# Substitutions in an antibody Fv modelled against a bacterial CBS domain-containing protein

The target was a bacterial CBS domain-containing protein.

Target sequence: MLVENVMTPKEKLIVISPMSTVREALKLMKEHKVRSVIVDKNTEDGAYGLLTFKNILQSIVAEDGDIDLLNVYDIATTPAFSVSAKLDVKYAAKMMVQNSIKRLLVIDNNELYGILTMTDIIGILMDSVE

Starting Fv, numbered sequentially along its heavy (H:) and light (L:) chains, with target residues left unprefixed: VH: QVQLQQSGAELVKPGASVKLSCKASGYTFTDSYMYWVKQRPGQGLEWIGEINPKRGKTNFNEKFKSKATLTVDKSSSTAYMQLSSLTSEDSAVYYCTRGDFMDYWGQGTLVTVSA VL: DIQMTQSPASLSVSVGETVTITCRASENVQMELAWYQQKQGKSPQLLVYAVSILADGVPSRFSGSGSGTQYSLKINSLQSEDFGSYYCQHNLNDPHTFGGGTKLEIK

Backbone model:
Amino acid sequence: MLVENVMTPKEKLIVISPMSTVREALKLMKEHKVRSVIVDKNTEDGAYGLLTFKNILQSIVAEDGDIDLLNVYDIATTPAFSVSAKLDVKYAAKMMVQNSIKRLLVIDNNELYGILTMTDIIGILMDSVE
Amino acid sequence: QVQLQQSGAELVKPGASVKLSCKASGYTFTDSYMYWVKQRPGQGLEWIGEINPKRGKTNFNEKFKSKATLTVDKSSSTAYMQLSSLTSEDSAVYYCTRGDFMDYWGQGTLVTVSA
Amino acid sequence: DIQMTQSPASLSVSVGETVTITCRASENVQMELAWYQQKQGKSPQLLVYAVSILADGVPSRFSGSGSGTQYSLKINSLQSEDFGSYYCQHNLNDPHTFGGGTKLEIK
Repeated sequence: MLVENVMTPKEKLIVISPMSTVREALKLMKEHKVRSVIVDKNTEDGAYGLLTFKNILQSIVAEDGDIDLLNVYDIATTPAFSVSAKLDVKYAAKMMVQNSIKRLLVIDNNELYGILTMTDIIGILMDSVE
Repeated sequence: QVQLQQSGAELVKPGASVKLSCKASGYTFTDSYMYWVKQRPGQGLEWIGEINPKRGKTNFNEKFKSKATLTVDKSSSTAYMQLSSLTSEDSAVYYCTRGDFMDYWGQGTLVTVSA
Repeated sequence: DIQMTQSPASLSVSVGETVTITCRASENVQMELAWYQQKQGKSPQLLVYAVSILADGVPSRFSGSGSGTQYSLKINSLQSEDFGSYYCQHNLNDPHTFGGGTKLEIK
């Protein structure tokens, strides 16, 4: 079973500019009720990032960061951990477990295709029960 | 057990074409991409291209785009690579291999191009 | 294309020694790096994937490491069955290029 057949496709993802302020990111996350957003590339050859509640908790709450002075690129994980859409889900699961990763971006040839979560994989297993 | 069984050695003339086969067993053929790799004698490995066995969509290393054609037969779980307009530079062992991390490899097919 | 520069090209070592093979990518390949072992006259076999995860059945004396553009395969306490050629490969972008290989020979 391929990652491309299990992932959440990019059309369902929330993407934000790395140049947005952390305040703007928080507003977007609140509006869409999401705990993470994809950070877009700065350049055609750049890398996608991931901004999560963990990034915000650490930089803003724990370290007293200013949400108006910090940009998304200052606190997001860039490059985000990723896998190919062509990878077998078995190997993606092993990577998540081995590296304690809950979310992997799905990227081929520097183009975003989606996101793969542990929930997506477990959902397939749950659907096969009974 | 996963196995990729490749067709036997080929001796061919320059300018001819050859079609190599790779029969898969031990897994659902449409659940993994198939890749092809070239190895000239005493040389390293070259990535040729890939095929999605469910949809037939292919992608190639630009170097091989006009040289290689990849197809599959889902009913026999067999992948094929056709090499055209053969030259001495095409004399090599050709492997089929499964999946993005290439976890299983065929035994290889030796192609010899000789006048 | 992403270029993979592998070193050394060959290495003469004795059983029981520790060996490190390096692979440099022309771009950050993140977790999209694998290592293959090819014994004389045989097909390559997957050894390490995603930088550091051992393929099934690979002995723990093998380990992979690295990040960004610099990656290594380490073999502790070499065994006689470990001699052969080793290749790194990225699978980040097409084409999925291989390193030039490292031939590991008995001293």

All structures and outcomes here came from computational prediction, not from experiment.

Trial 1. H:N59L + L:D94L was predicted to impair binding severely relative to the starting design. H:Asn59 had made no stable contact, whereas L:Asp94, in CDR-L3, had formed a salt bridge with Lys86 and hydrogen bonds with Asn109. Leucine cannot pair with a charge, which may explain the loss, but the variant could not be placed reliably on the target.

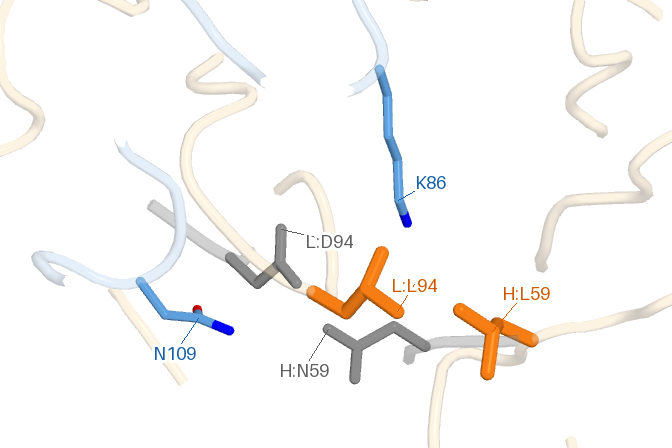
L:D94L and H:N59L near Lys86 and Asn109, with old side chains gray, new ones orange and target residues blue. Each close-up shows one of several predicted models, with close polar atoms joined by dashes; the text goes by what most predictions agree on, which may be fewer bonds.

Trial 2. With H:S32D + L:D94G, predicted binding fell sharply, and the binding mode was again uncertain. H:Ser32 in CDR-H1 had hydrogen-bonded to Asp88, which an aspartate might repel, while glycine removed the carboxylate facing Lys86. Either could have been responsible.

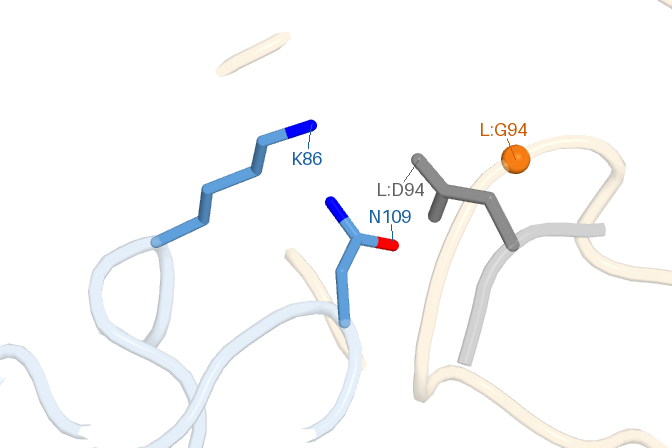
L:D94G beside Lys86 and Asn109.

Trial 3. L:A50G + L:N93D left predicted binding essentially unchanged. Glycine in CDR-L2 gave up most of the alanine's contact with Met95, but L:Tyr49 now reached that methionine. L:Asp93 still lay against Asn109, without the asparagine's hydrogen bonds to the backbone of Asn109 and Asn110, so those bonds appeared dispensable. The starting design remained the current lead.

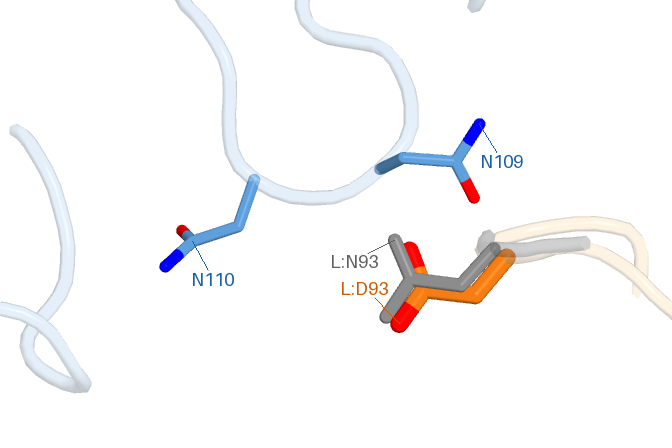
L:N93D with Asn109 and Asn110.

Trial 4. A large impairment was predicted for H:Y33M + H:D103E. The H:Tyr33 ring in CDR-H1 had rested against Leu2 and Lys86, and H:Asp103 in CDR-H3 had hydrogen-bonded to Tyr91, close to the like charge of Asp88. A flexible methionine or a longer acid might have disturbed these fits, although no dependable complex emerged to show it.

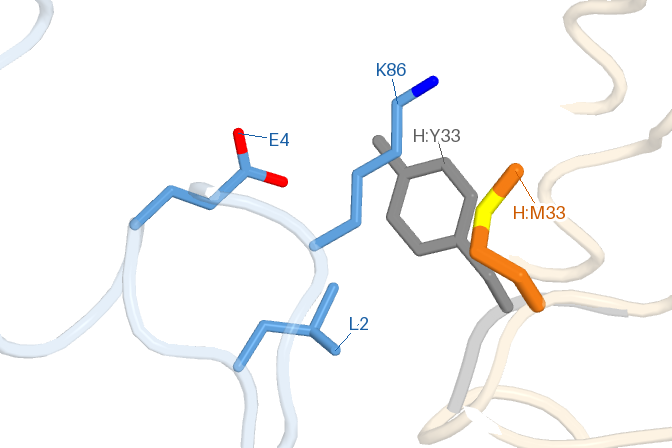
H:Y33M with Leu2, Glu4 and Lys86.

Trial 5. H:S32G + L:I53T also impaired predicted binding greatly, leaving the Fv's position unresolved. Glycine lacked the hydroxyl that had bonded to Asp88, and threonine offered less nonpolar surface than L:Ile53 had presented to the helical residues Met95 and Gln98. Both replacements of H:Ser32 had thus fared badly, though neither was tested alone.

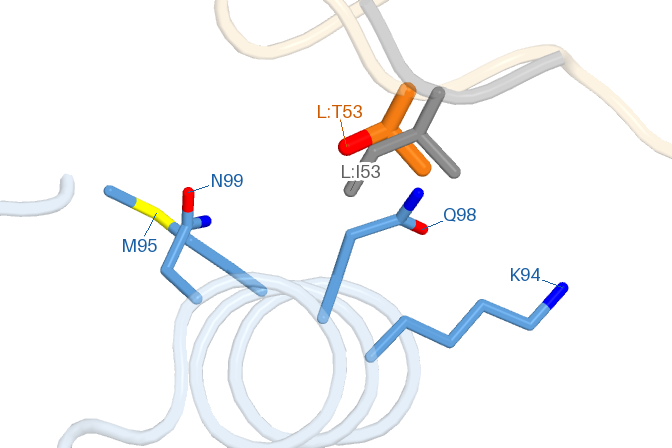
L:I53T near Lys94, Met95, Gln98 and Asn99.

Trial 6. Binding was predicted to be far weaker after H:D31T + H:Y33P + L:D94L, and no trustworthy arrangement was found. H:Asp31 had touched only Met1. The other two substitutions removed a ring and a carboxylate from around Lys86, and proline may also have distorted CDR-H1.

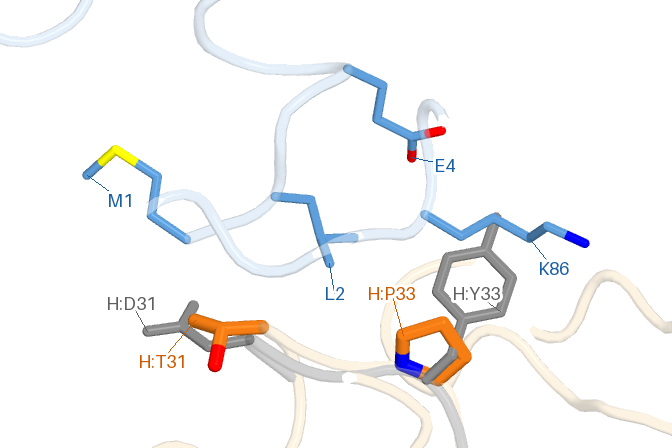
H:D31T and H:Y33P, overlaid on the earlier design's pose, with Met1, Leu2, Glu4 and Lys86.

Trial 7. H:Y33D + L:D94Q was predicted to impair binding heavily, again without a settled complex. Glutamine could still form hydrogen bonds but had no charge for Lys86, and aspartate could not cover Leu2 as tyrosine had. The starting design, still the current lead, seemed to depend on its original partners for Lys86.

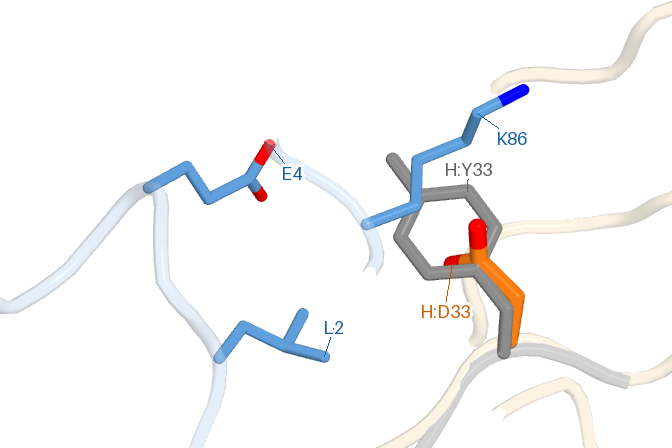
H:Y33D, superposed on the earlier design's pose, with Leu2, Glu4 and Lys86.

Trial 8. H:D100F + L:A55E was predicted to improve binding greatly and became the current lead. In CDR-H3, H:Asp100 had touched only Leu87, whereas phenylalanine spread across Ser84, Lys86 and Leu87, plausibly a better match for that loop's nonpolar atoms. L:Ala55 had made no lasting contact, but glutamate reached Tyr91 and hydrogen-bonded to it. Together they outweighed the loss of hydrogen bonds from L:Gln30 to Ser82 and from L:Asn93 to the target backbone.

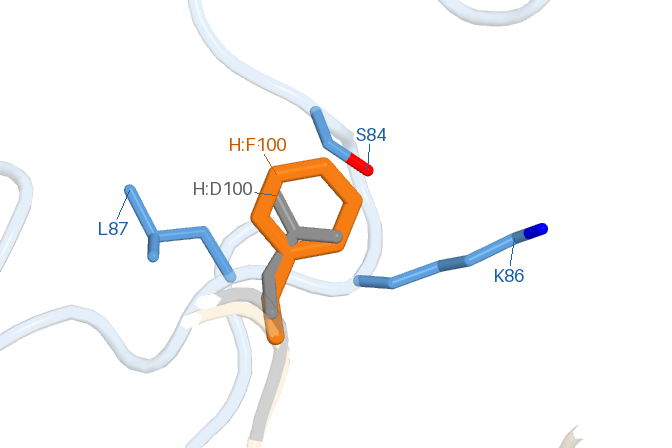
H:D100F with Ser84, Lys86 and Leu87.

Trial 9. Against this new lead, H:R98A + H:F100S brought a steep predicted decline. H:Arg98 had only grazed Asp88, and alanine lost that contact. H:Ser100 gave up Ser84 and Lys86, touching Leu87 and Tyr91 and bonding to the Asp88 backbone. The Fv shifted, detaching H:Asp103 from Tyr91 and H:Phe101 from Met95, although L:Asp94 recovered its salt bridge to Lys86. The ring may have anchored CDR-H3, but the arginine could also have mattered.

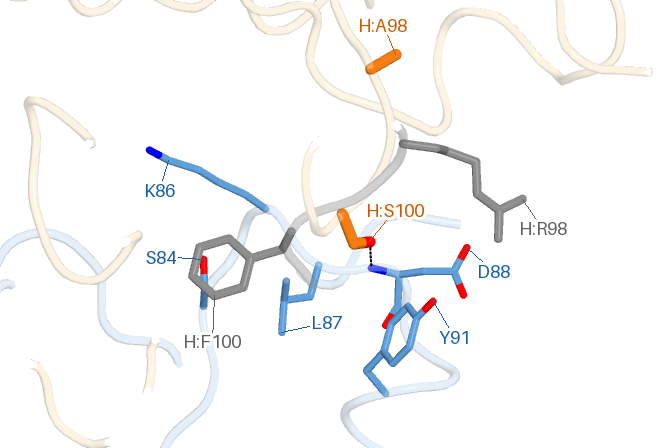
H:F100S and H:R98A with Ser84, Lys86, Leu87, Asp88 and Tyr91.

Trial 10. H:M102G + L:E32M + L:I53F made little difference to predicted binding and was not retained. Neither residue at H:102 engaged the target, and L:Met32, like the glutamate, merely brushed Ser82. L:Phe53 added Asn99 to the isoleucine's contacts with Met95 and Gln98. That gain was perhaps offset as H:Phe101 lost Met95 and L:Tyr49 lost Lys94.

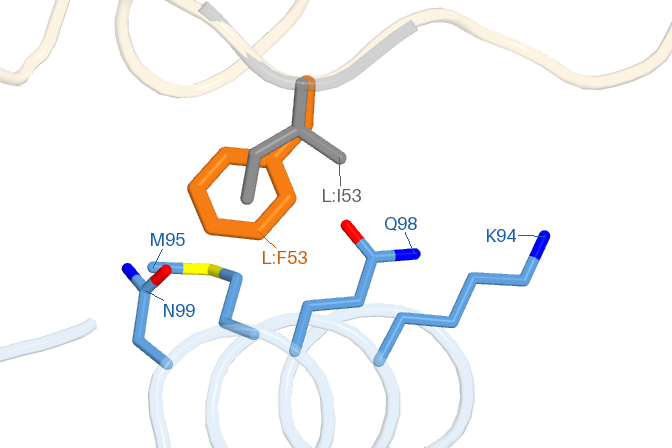
L:I53F alongside Lys94, Met95, Gln98 and Asn99.

Trial 11. H:F101L + L:E32F improved predicted binding and was carried forward as the current lead. H:Leu101 kept the phenylalanine's contacts with Leu87 and Tyr91 but not with Met95. In CDR-L1, L:Phe32 covered Ser82, Val83 and Ser84, a stretch that glutamate and methionine had scarcely reached. L:Gln30 and L:Met31 also settled against Pro79 and Phe81, respectively, while H:Asp31 left Met1. A broad ring probably suited this uncharged loop, although its effect was not isolated.

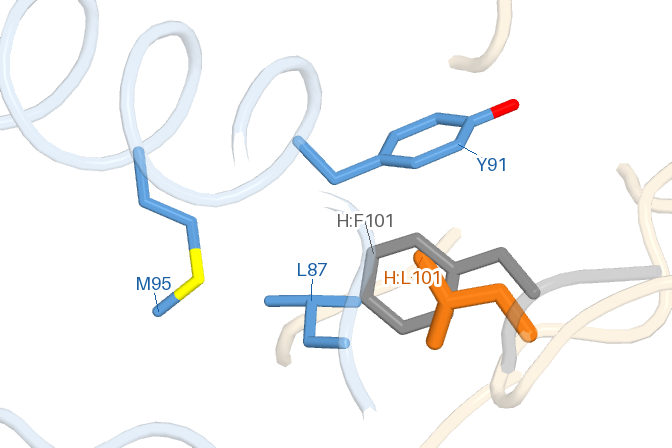
H:F101L with Leu87, Tyr91 and Met95.

Trial 12. The prediction for H:Y35H + L:D94Y was impaired binding. Histidine lost the marginal contact of H:Tyr35 with Lys86. L:Tyr94 kept the backbone bond to Asn109 and hydrogen-bonded to Lys86, but no longer packed against Asn109. H:Glu50 also lost its packing with Lys86, and L:Glu55 with Tyr91, which may have outweighed new contacts from L:Tyr49 and L:Leu92.

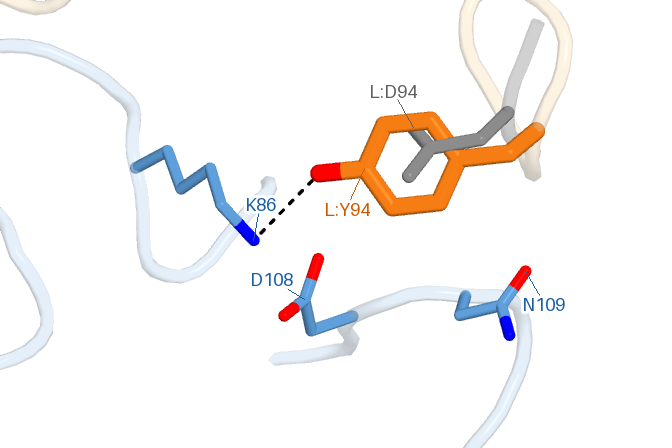
L:D94Y near Lys86, Asp108 and Asn109.

Trial 13. L:Y49W + L:D94F was predicted to be roughly neutral, and the current lead stood. The framework tryptophan added Met95 to the tyrosine's contacts with Tyr91 and Lys94, but L:Ala50 lost Met95 in exchange. L:Phe94 preserved both the packing and the backbone bond with Asn109, and L:Leu92 engaged Asn110. The current lead had no salt bridge from L:Asp94, which may explain why this acid was now replaceable.

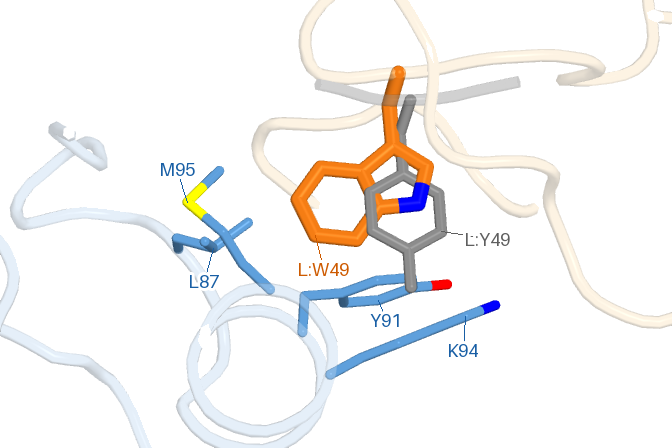
L:Y49W with Leu87, Tyr91, Lys94 and Met95.

Trial 14. H:N59Y + L:E55F weakened predicted binding. H:Tyr59 in CDR-H2 lay against Lys86, which asparagine had hardly reached, and L:Asp56 gained a salt bridge to Lys90. L:Phe55 still touched Tyr91 but could not reproduce the glutamate's hydrogen bond. The decline despite added contacts suggested that this bond mattered, though a cost from H:Tyr59 could not be excluded.

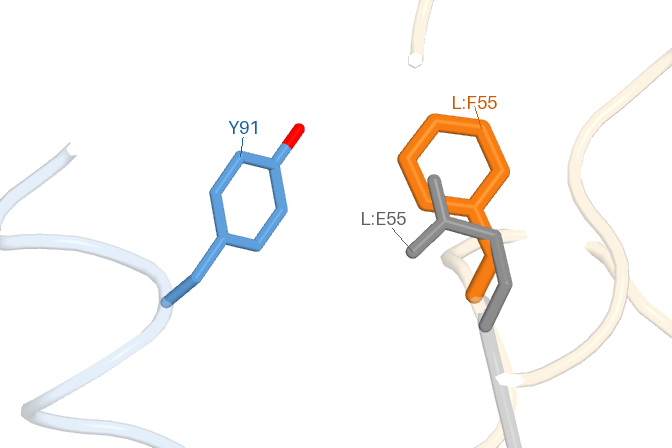
L:E55F beside Tyr91.

Trial 15. For H:F100W + L:D94R, the predicted impairment was large. Tryptophan contacted Ser84, Lys86 and Leu87, just as phenylalanine had. L:Arg94 kept the backbone bond to Asn109 and formed a salt bridge with Asp108, but brought positive charge close to Lys86. As in trial 12, H:Glu50 and L:Glu55 lost packing, while L:Phe32 and L:Leu92 gained contacts. Repulsion was a plausible cause, as was crowding by the larger ring.

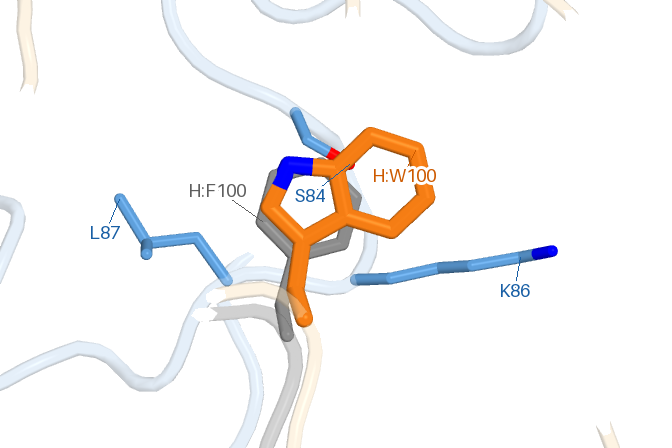
H:F100W with Ser84, Lys86 and Leu87.

Trial 16. H:K54Y + L:M31W + L:A50M was predicted to improve binding and became the current lead. Position H:54 made no consistent contact before or after. In CDR-L1, L:Trp31 retained the methionine's contacts with Phe81 and Met95, added Pro79, and hydrogen-bonded to the backbone of Pro79 and Ala80. Where L:Ala50 had touched only Met95, methionine also reached Val83, Leu87 and Tyr91. L:Ser52 bonded to Gln98 and L:Leu92 met Asn110, while L:Glu55 lost its packing with Tyr91 but kept the hydrogen bond. Fuller coverage of the hydrophobic patch probably accounted for the gain.

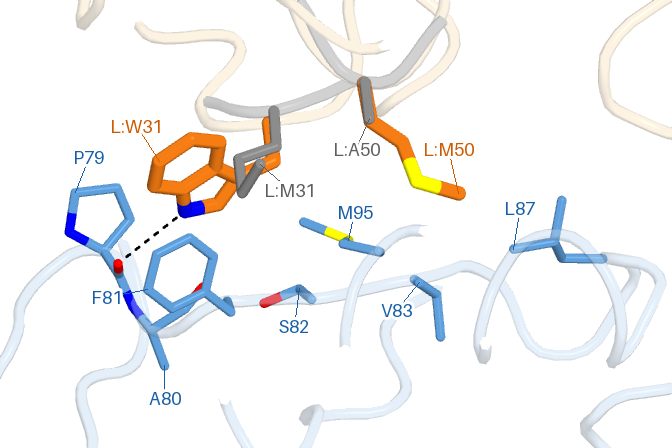
L:M31W and L:A50M with Pro79, Ala80, Phe81, Ser82, Val83, Leu87 and Met95.

This last design was the best overall, with a confidently modelled interface and far better predicted binding than the starting Fv. It carried H:K54Y + H:D100F + H:F101L + L:M31W + L:E32F + L:A50M + L:A55E.

Final sequence: VH: QVQLQQSGAELVKPGASVKLSCKASGYTFTDSYMYWVKQRPGQGLEWIGEINPYRGKTNFNEKFKSKATLTVDKSSSTAYMQLSSLTSEDSAVYYCTRGFLMDYWGQGTLVTVSA VL: DIQMTQSPASLSVSVGETVTITCRASENVQWFLAWYQQKQGKSPQLLVYMVSILEDGVPSRFSGSGSGTQYSLKINSLQSEDFGSYYCQHNLNDPHTFGGGTKLEIK

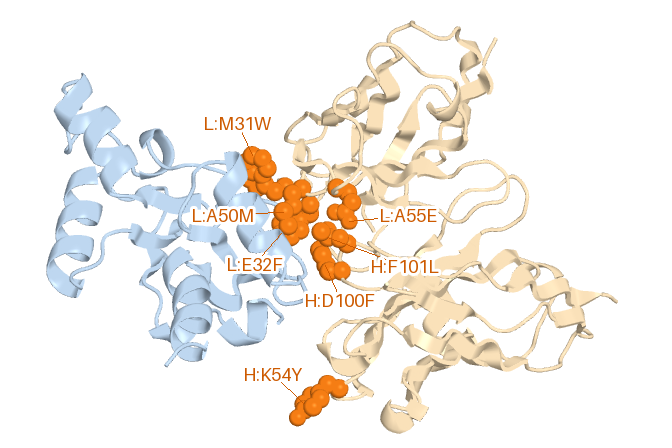
The final complex, with the target pale blue, the binder pale orange and side chains that differ from the start as orange spheres.

The predictions favored broad nonpolar coverage of the target's loop from Pro79 to Leu87 and of the helix bearing Tyr91 and Met95. This came from aromatic rings at H:100, L:31 and L:32, supported by methionine at L:50 and leucine at H:101. Polar partners bordered the patch: H:Glu50 paired with Lys86 near the H:Tyr33 ring, H:Asp103 and L:Glu55 bonded to Tyr91, L:Asp56 paired with Lys94, and CDR-L3 held Asn109 and Asn110. Extra bulk at L:49 or L:53 brought no evident benefit.

Since substitutions were always combined, the cautions remained inferences. The predictions argued against replacing H:Tyr33 or H:Ser32, shrinking H:Phe100, removing the hydrogen-bonding group at L:55, or placing positive charge near Lys86. They also favored keeping aspartate at L:94, especially while it formed a salt bridge, although phenylalanine was tolerated there once the interface had changed.